The target was a retropepsin domain-containing protein from the nematode Steinernema carpocapsae. The binding site spread across several loops and strands, with a helix contributing additional surface.

Target sequence: MIGPGAYCYARLDGDFLKCLVDTGSMITFVLRSAVPQSAKLKKANREAYTANGSKFRFDSKFEGVVTLGPARIKMTIFFVADLQNYHCELLLGTDCLTKLPRGRNVAFDFHTKNLLIGDYAIGLISS

Starting minibinder, 64 residues: MPPVFPNEKGLRVYELINELLNAGDDEKKAKKIIKELKKAIKDAGAPEEILDLYIRVYLQPRKR

In silico complex, binder last:
């Protein structure tokens, strides 16, 4: 079953990262290795849950700029140091995707293997 | 592991978007799911605008 997400590349500030764009997730976060060196980390007292019932707490948060194709989104990004079985460096949830510019509707085209941001196509990659 | 939610009520949202994906072109089923999804998003404490995102992603015809 194909869930509501797909992998692509995106930028976080200047860093080019393997990204999971996941419309089923509501919180955008980075894993341990992908926190930008310039990030100004603040305490994040925020719990999160996964679909399998696991619970965890984000370690910190920071403000960053996500570049997803033609879109640049300034937003709060959370950080968790130790989370298994995520095959990405950056997970973009609906807190990110709802901030896309008005003319830039998100669509997944699994036939052509593209993520569409309006008319702009971003190649999907393997997990 | 994915998806990730701010509280356990997010699981219901995830289940509903999968049902919406699986509804295909059944408009009556999709409308029922959207009604439930609106409530589930509110219960999960998520912004209402993500409903518009789900509609655009899962109900818009995709071009080949």
């Amino acid at each position: 079953m194909i869930g509501p997400g797909a992998y692509c590349y995106a930028r976080l500030d200047g860093d080019f990262l393997k990204c999971l764009v996941d419309t089923g997730s509501m919180i955008t976060f980075v894993l341990r290795s992908a926190v930008p060196q310039s990030a100004k980390l603040k305490k994040a007292n925020r719990e999160a849950y996964t679909a399998n019932g696991s619970k965890f707490r984000f370690d910190s948060k920071f403000e960053g700029v996500v570049t997803l194709g033609p879109a640049r989104i300034k937003m709060t990004i959370f950080f968790v140091a130790d989370l298994q079985n995520y095959h990405c460096e950056l997970l973009l949830g609906t807190d990110c995707l709802t901030k896309l510019p008005r003319g830039r509707n998100v669509a997944f085209d699994f036939h052509t293997k593209n993520l569409l941001i309006g008319d702009y196509a971003i190649g999907l990659i393997s997990s | 592991m994915p998806p990730v939610f701010p509280n356990e009520k997010g699981l219901r949202v995830y289940e509903l978007i999968n049902e919406l994906l699986n509804a295909g072109d059944d408009e009556k089923k999709a409308k029922k799911i959207i009604k439930e999804l609106k409530k589930a998003i509110k219960d999960a404490g998520a912004p209402e605008e993500i409903l518009d995102l789900y509609i655009r992603v899962y109900l818009q015809p995709r071009k080949r």

In the starting complex, the binder's N-terminal loop lay between target G24–I27 and Y49–A51, making backbone hydrogen bonds to both. Binder helix 1 adjoined these segments, while helix 3 met target T23, T94–T98, N105 and F108. All structures and effects on binding were computed rather than measured. Each mutant was compared with its parent, the best design up to that point.

## Mutant 1

I17Y/Y54F/R64Q was disfavored by the calculation. Binder Y54, in helix 3, had hydrogen-bonded to the backbone of target T23, while binder I17 and R64 only grazed the target. Phenylalanine lacks the hydroxyl for that bond, but the mutant's placement was uncertain and no single edit could be blamed.

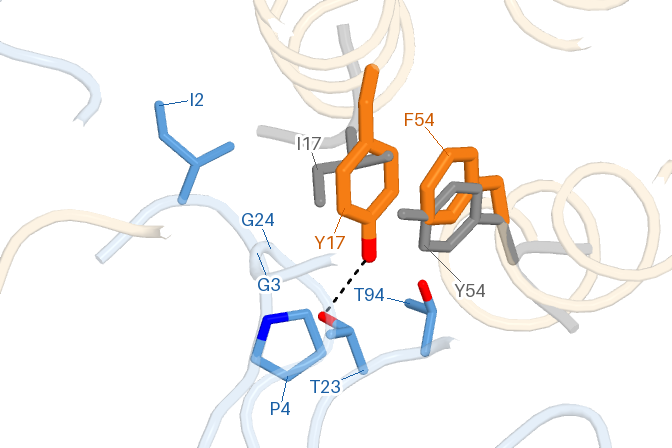
Y54F and I17Y near target P4, T23 and T94, with old side chains gray, new ones orange and target residues blue. Each close-up shows one of several predicted models, with close polar atoms joined by dashes; a bond that most other predictions lack is treated as absent in the text.

## Mutant 2

E8D/V57M left predicted binding about the same. Binder D8, in helix 1, still lay against target Y49. In helix 3, the longer methionine kept valine's contact with target F108 and also reached T23 and V106, although neighboring binder residues lost packing.

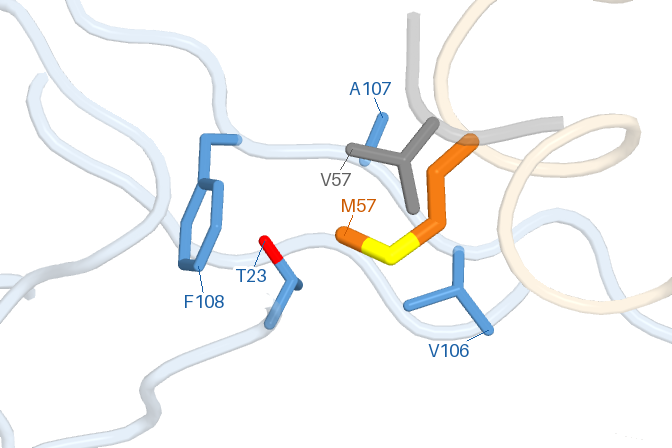
V57M beside target T23, V106 and F108.

## Mutant 3

The calculation was indifferent to P61Y. Proline, late in binder helix 3, had no consistent partner, whereas tyrosine reached target P4 and F110. Binder Y58 meanwhile lost its contact with target P4 and its hydrogen bond to T23, perhaps offsetting the gain.

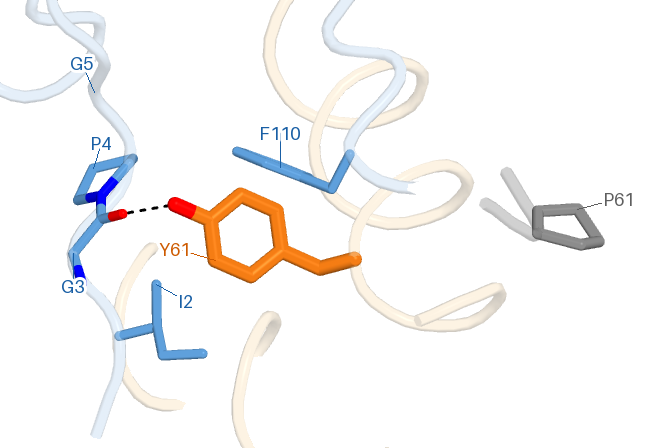
P61Y near target P4 and F110, with the old binder superimposed on the new pose.

## Mutant 4

I50K/Y54T/R62M was predicted to diminish binding sharply, and no reliable complex emerged. Binder I50 had rested on target T94 and T98, and binder Y54 on target T23 and T94; binder R62 had no regular partner. Adding charge and removing a ring plausibly disrupted helix 3 packing.

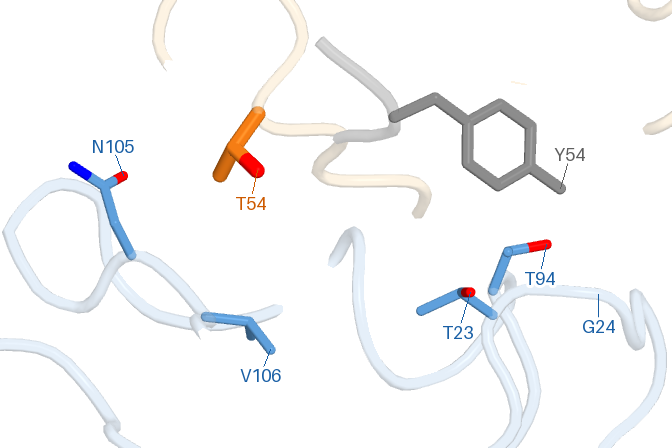
Y54T overlaid on the parent's pose, near target T23 and T94.

## Mutant 5

E8H/L53F made little difference to the calculation. Binder H8 retained the contact with target Y49. In helix 3, phenylalanine added target T23 and V106 to leucine's partners T94, L97 and T98, but binder E49 and I50 lost touch with target T98. Packing appeared merely to be redistributed.

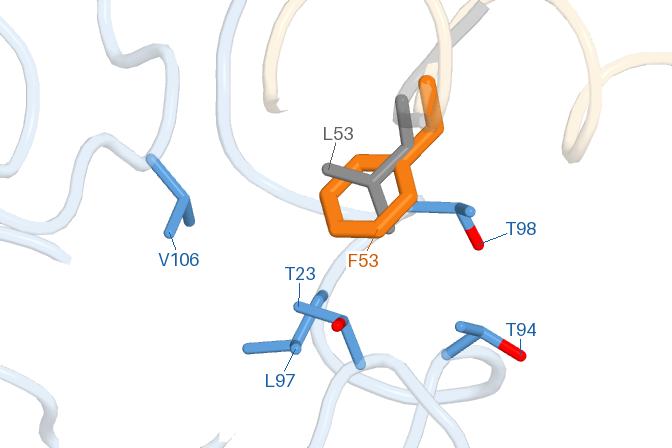
L53F among target T23, T94, L97, T98 and V106.

## Mutant 6

P2I/P6E/R56E was strongly disfavored by the calculation and could not be placed with confidence. Binder P2 had touched target Y86, binder P6 had lain against target M26 and I27, and binder R56 had hydrogen-bonded to target N105. Removing two prolines may have loosened the N-terminal loop, though the three effects were inseparable.

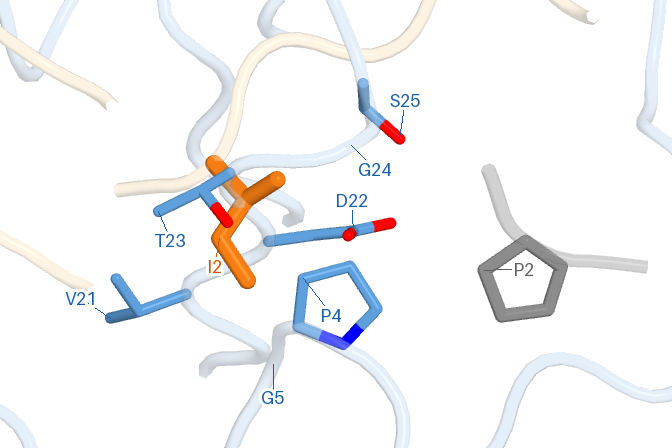
P2I overlaid on the parent's pose, with target D22–S25.

## Mutant 7

Predicted binding was essentially unchanged by L11M. Both side chains extended from binder helix 1 to target A51, suggesting that either flexible methionine or branched leucine suited this small nonpolar contact.

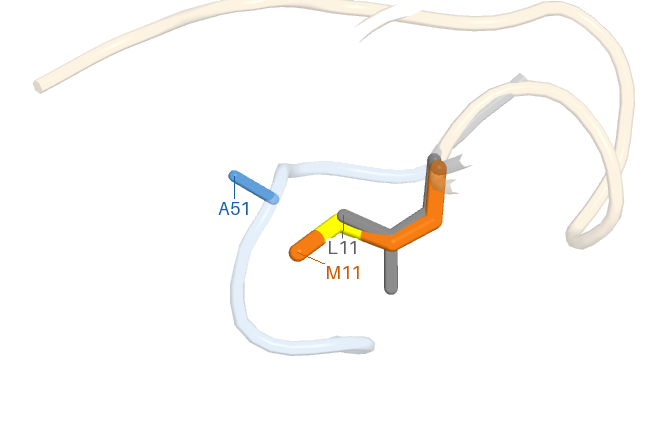
L11M beside target A51.

## Mutant 8

P6F was predicted to diminish binding. The binder's loop proline had fitted against target M26 and I27, whereas the mutant had no dependable pose. Hydrophobicity alone seemed insufficient, and proline's compact shape or backbone constraint probably mattered.

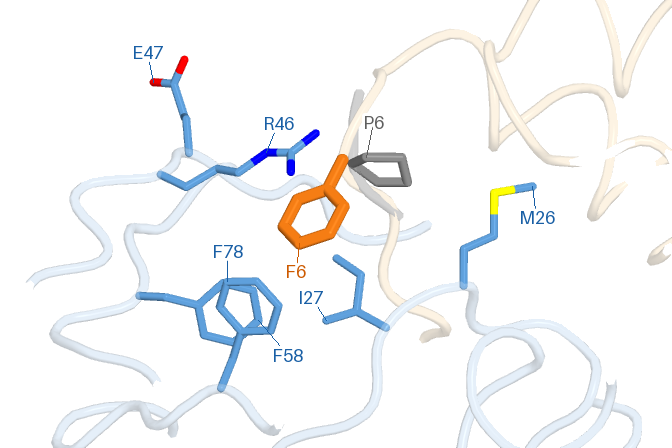
P6F near target M26, I27 and R46.

## Mutant 9

E49K was favored by the calculation and became the new parent. This helix 3 position touched target T98 before and after the charge reversal. Binder L53 traded target T94 for T23, and binder V4 lost target I27. These shifts did not clearly explain the gain.

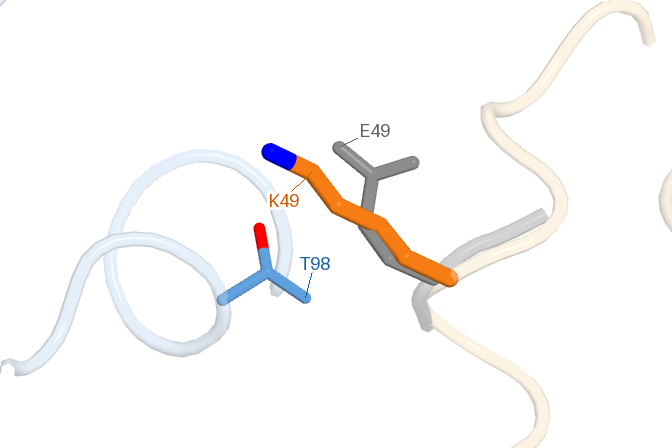
E49K beside target T98.

## Mutant 10

The calculation heavily disfavored P6E/K49D, leaving its binding geometry unresolved. One carboxylate replaced the proline beside nonpolar target M26 and I27, and another restored negative charge beside target T98. Either could have contributed.

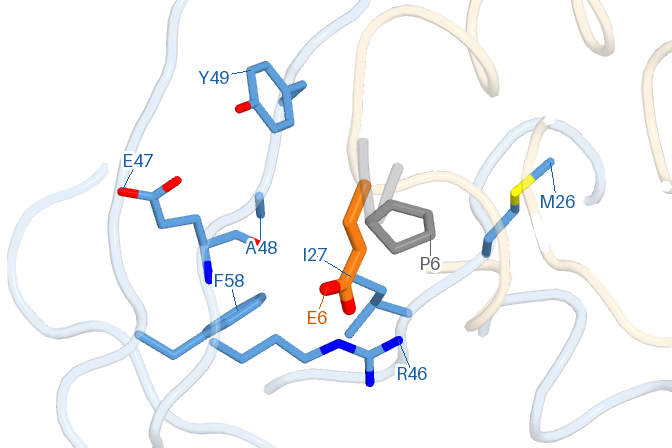
P6E overlaid on the parent's pose, near target M26, I27 and R46.

## Mutant 11

E8P/I17Y/R64Q was predicted to boost binding, and all three edits were carried forward. In binder helix 1, I17 had only brushed target G24, but tyrosine covered target P4, T23 and G24 and hydrogen-bonded to T23. Binder P8 kept the contact with target Y49, and binder Q64 had no persistent partner.

Tyrosine's reach and hydroxyl offered the likeliest explanation, though its effect was not isolated. I17Y/R64Q had also appeared in mutant 1, showing how much an outcome can depend on accompanying edits.

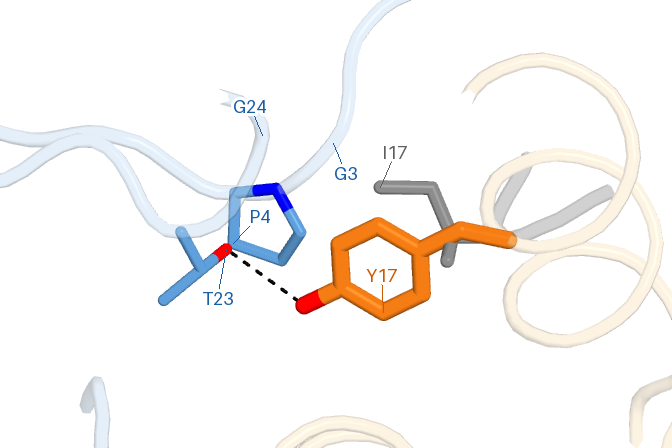
I17Y beside target G3, P4, T23 and G24.

## Mutant 12

With F5N, predicted binding fell steeply. This binder loop residue kept its backbone hydrogen bond to target Y49 but lost its packing against target M26, T50 and A51. Backbone pairing apparently could not make up for the missing aromatic ring.

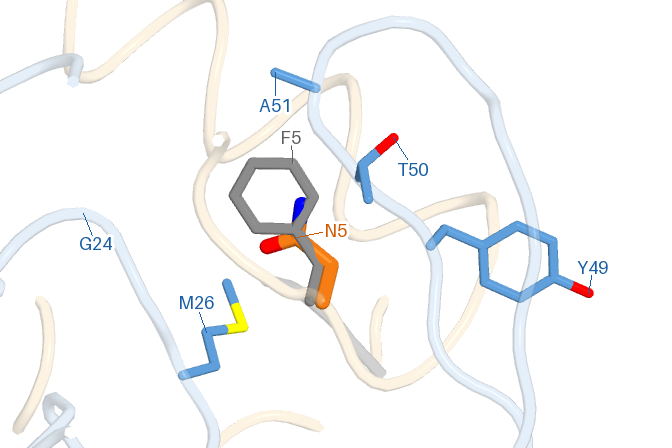
F5N near target M26, Y49, T50 and A51.

## Mutant 13

L53Q was neither favored nor disfavored by the calculation. Leucine had contacted target T94 and T98; glutamine instead met target T23, N105 and V106, hydrogen-bonding to the V106 backbone. A polar side chain seemed acceptable here when it found a partner.

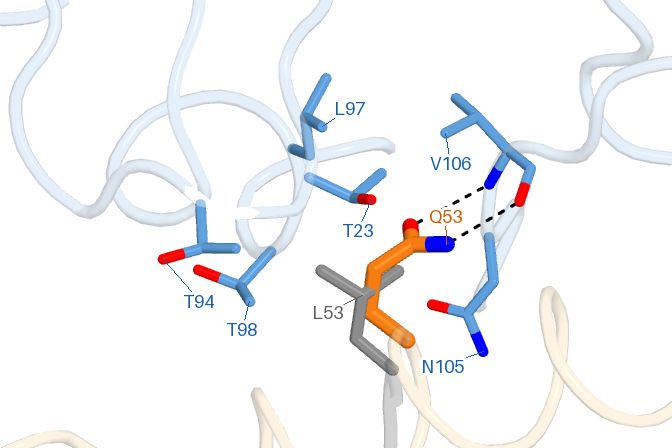
L53Q among target T23, T94, T98, N105 and V106.

## Mutant 14

Y17I/L53G/Q60G was predicted to diminish binding greatly, and no trustworthy pose remained. The edits removed the tyrosine bonded to target T23, the leucine against target T94 and T98, and the glutamine bonded to the backbone of target F108. Two glycines may also have destabilized binder helix 3.

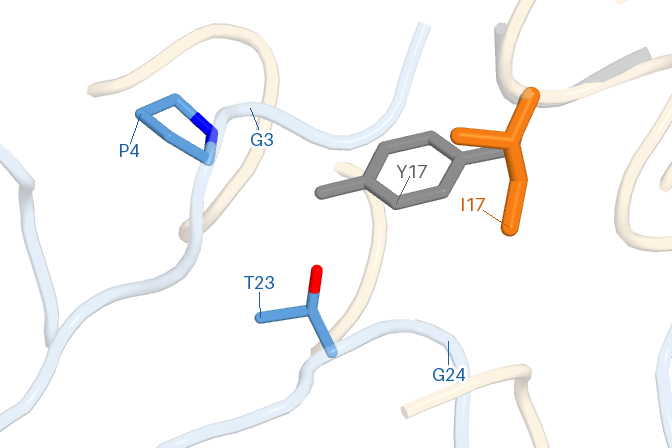
Y17I near target P4, T23 and G24.

## Mutant 15

Y54R was strongly disfavored by the calculation. In this parent, binder Y54 only skimmed target T23, M26 and T94, so direct contacts hardly explained why the mutant lacked a reliable pose. The ring may have supported the binder's fold, or charge may have been costly there.

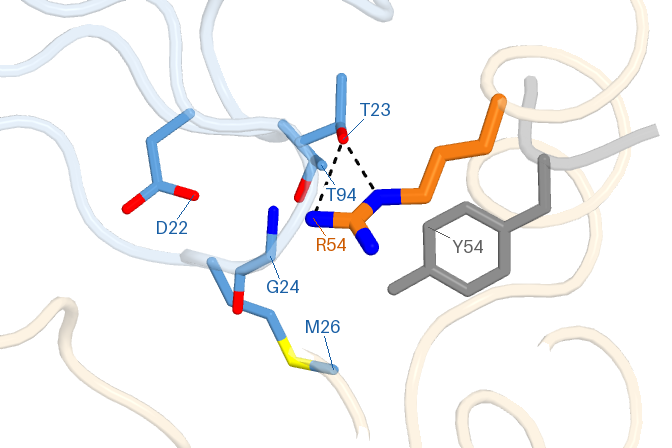
Y54R near target D22, T23, M26 and T94.

## Mutant 16

A large predicted loss followed P6E/L51K, and the complex could not be modelled confidently. The proline against target M26 and I27 was again removed. Binder L51 had no lasting target contact, so any effect of lysine may have come through the packing of helix 3 within the binder.

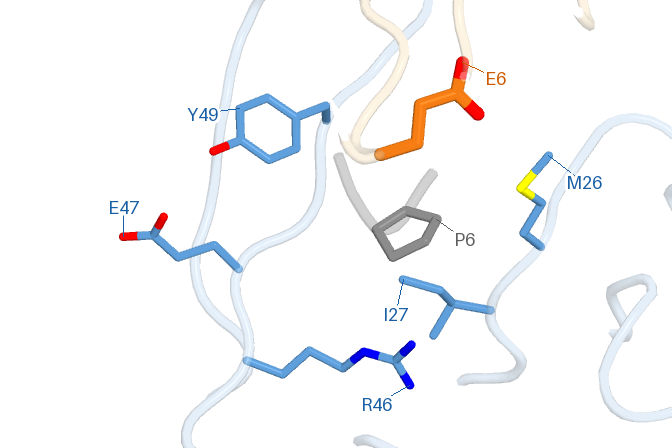
P6E overlaid on the parent's pose, with target M26, I27 and Y49.

## Mutant 17

The calculation strongly disfavored M1R/L11F/L21I. Binder M1 had contacted target N52 and N85 and made a backbone hydrogen bond to Y86; arginine lay against target L20 and Y86 without that bond. Binder F11 still met target A51, but binder I21 gave up leucine's contacts with target G3 and P4, scarcely reaching I2. The loss could not be assigned to one edit.

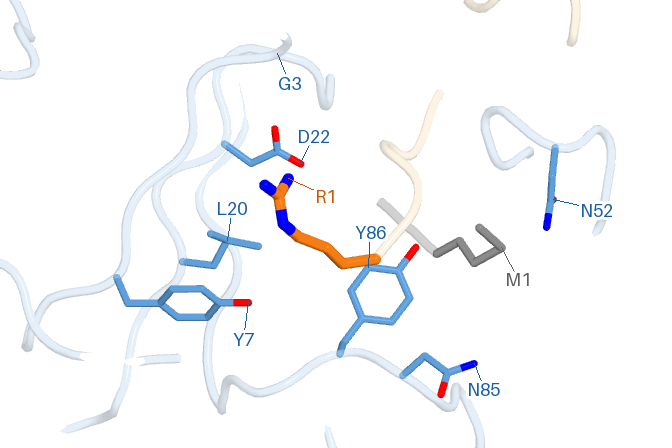
M1R near target L20, N52, N85 and Y86.

## Mutant 18

R56L/P61Y was predicted to boost binding and became the parent. Binder L56 stayed against target N105 without arginine's hydrogen bond, and binder Y61 added an aromatic contact with target F110. At the chain ends, binder Q64 gained a hydrogen bond to the backbone of target F108, and binder M1 reached target H87 and C88. Because P61Y alone had been neutral in an earlier parent, the gain could have reflected R56L, the pairing or the changed background.

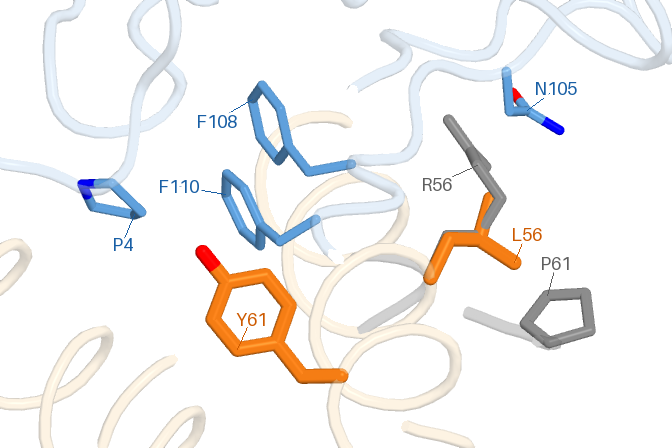
R56L and P61Y near target N105 and F110, with the old binder superimposed on the new pose.

## Mutant 19

P6E alone was disfavored by the calculation. Glutamate kept the contact with target I27 and formed a salt bridge with target R46, but lost M26. As with P6F, the result suggested a need for proline's shape or rigidity, which even a new ion pair did not replace.

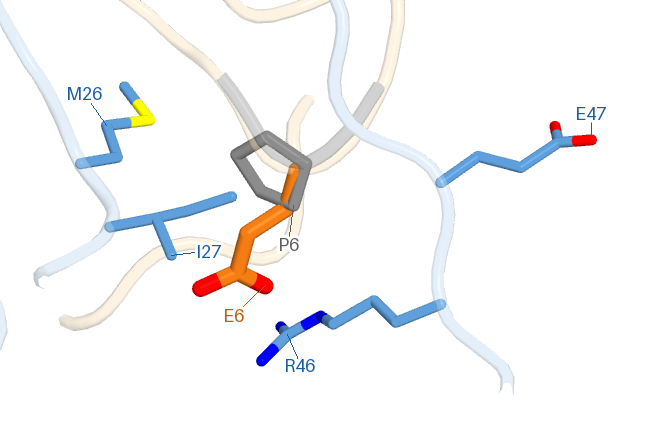
P6E beside target M26, I27 and R46.

## Design principles

Mutant 18 was the best design overall, with predicted binding far better than that of the start. It carried E8P/I17Y/E49K/R56L/P61Y/R64Q.

Final sequence: MPPVFPNPKGLRVYELYNELLNAGDDEKKAKKIIKELKKAIKDAGAPEKILDLYILVYLQYRKQ

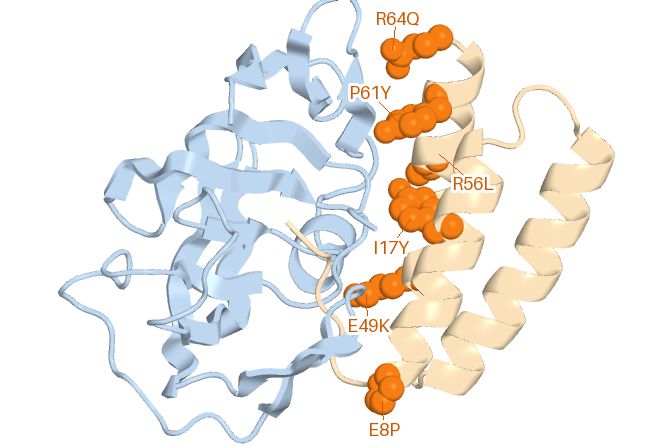
The final complex, with the target pale blue, the binder pale orange and side chains differing from the start as orange spheres.

The predictions favored an N-terminal loop that paired its backbone with the target through binder P3, V4 and F5, with a ring at position 5 and proline at 6 against target M26. In helix 1, the preferred design used tyrosines at 14 and 17 to combine packing with hydrogen bonds around the target's N terminus and T23–G24. Helix 3 did best with lysine at 49, I50 and Y54 retained, and leucine at 56 together with tyrosine at 61, facing target N105 and F110.

Binder position 8 accepted varied side chains, 11 accepted methionine, and 53 accepted phenylalanine or glutamine. The predictions argued against replacing binder P6, making position 5 small and polar, or putting arginine at 54. Less certainly, because the edits came in groups, they also argued against glycines in helix 3 and lysines in place of its hydrophobic residues.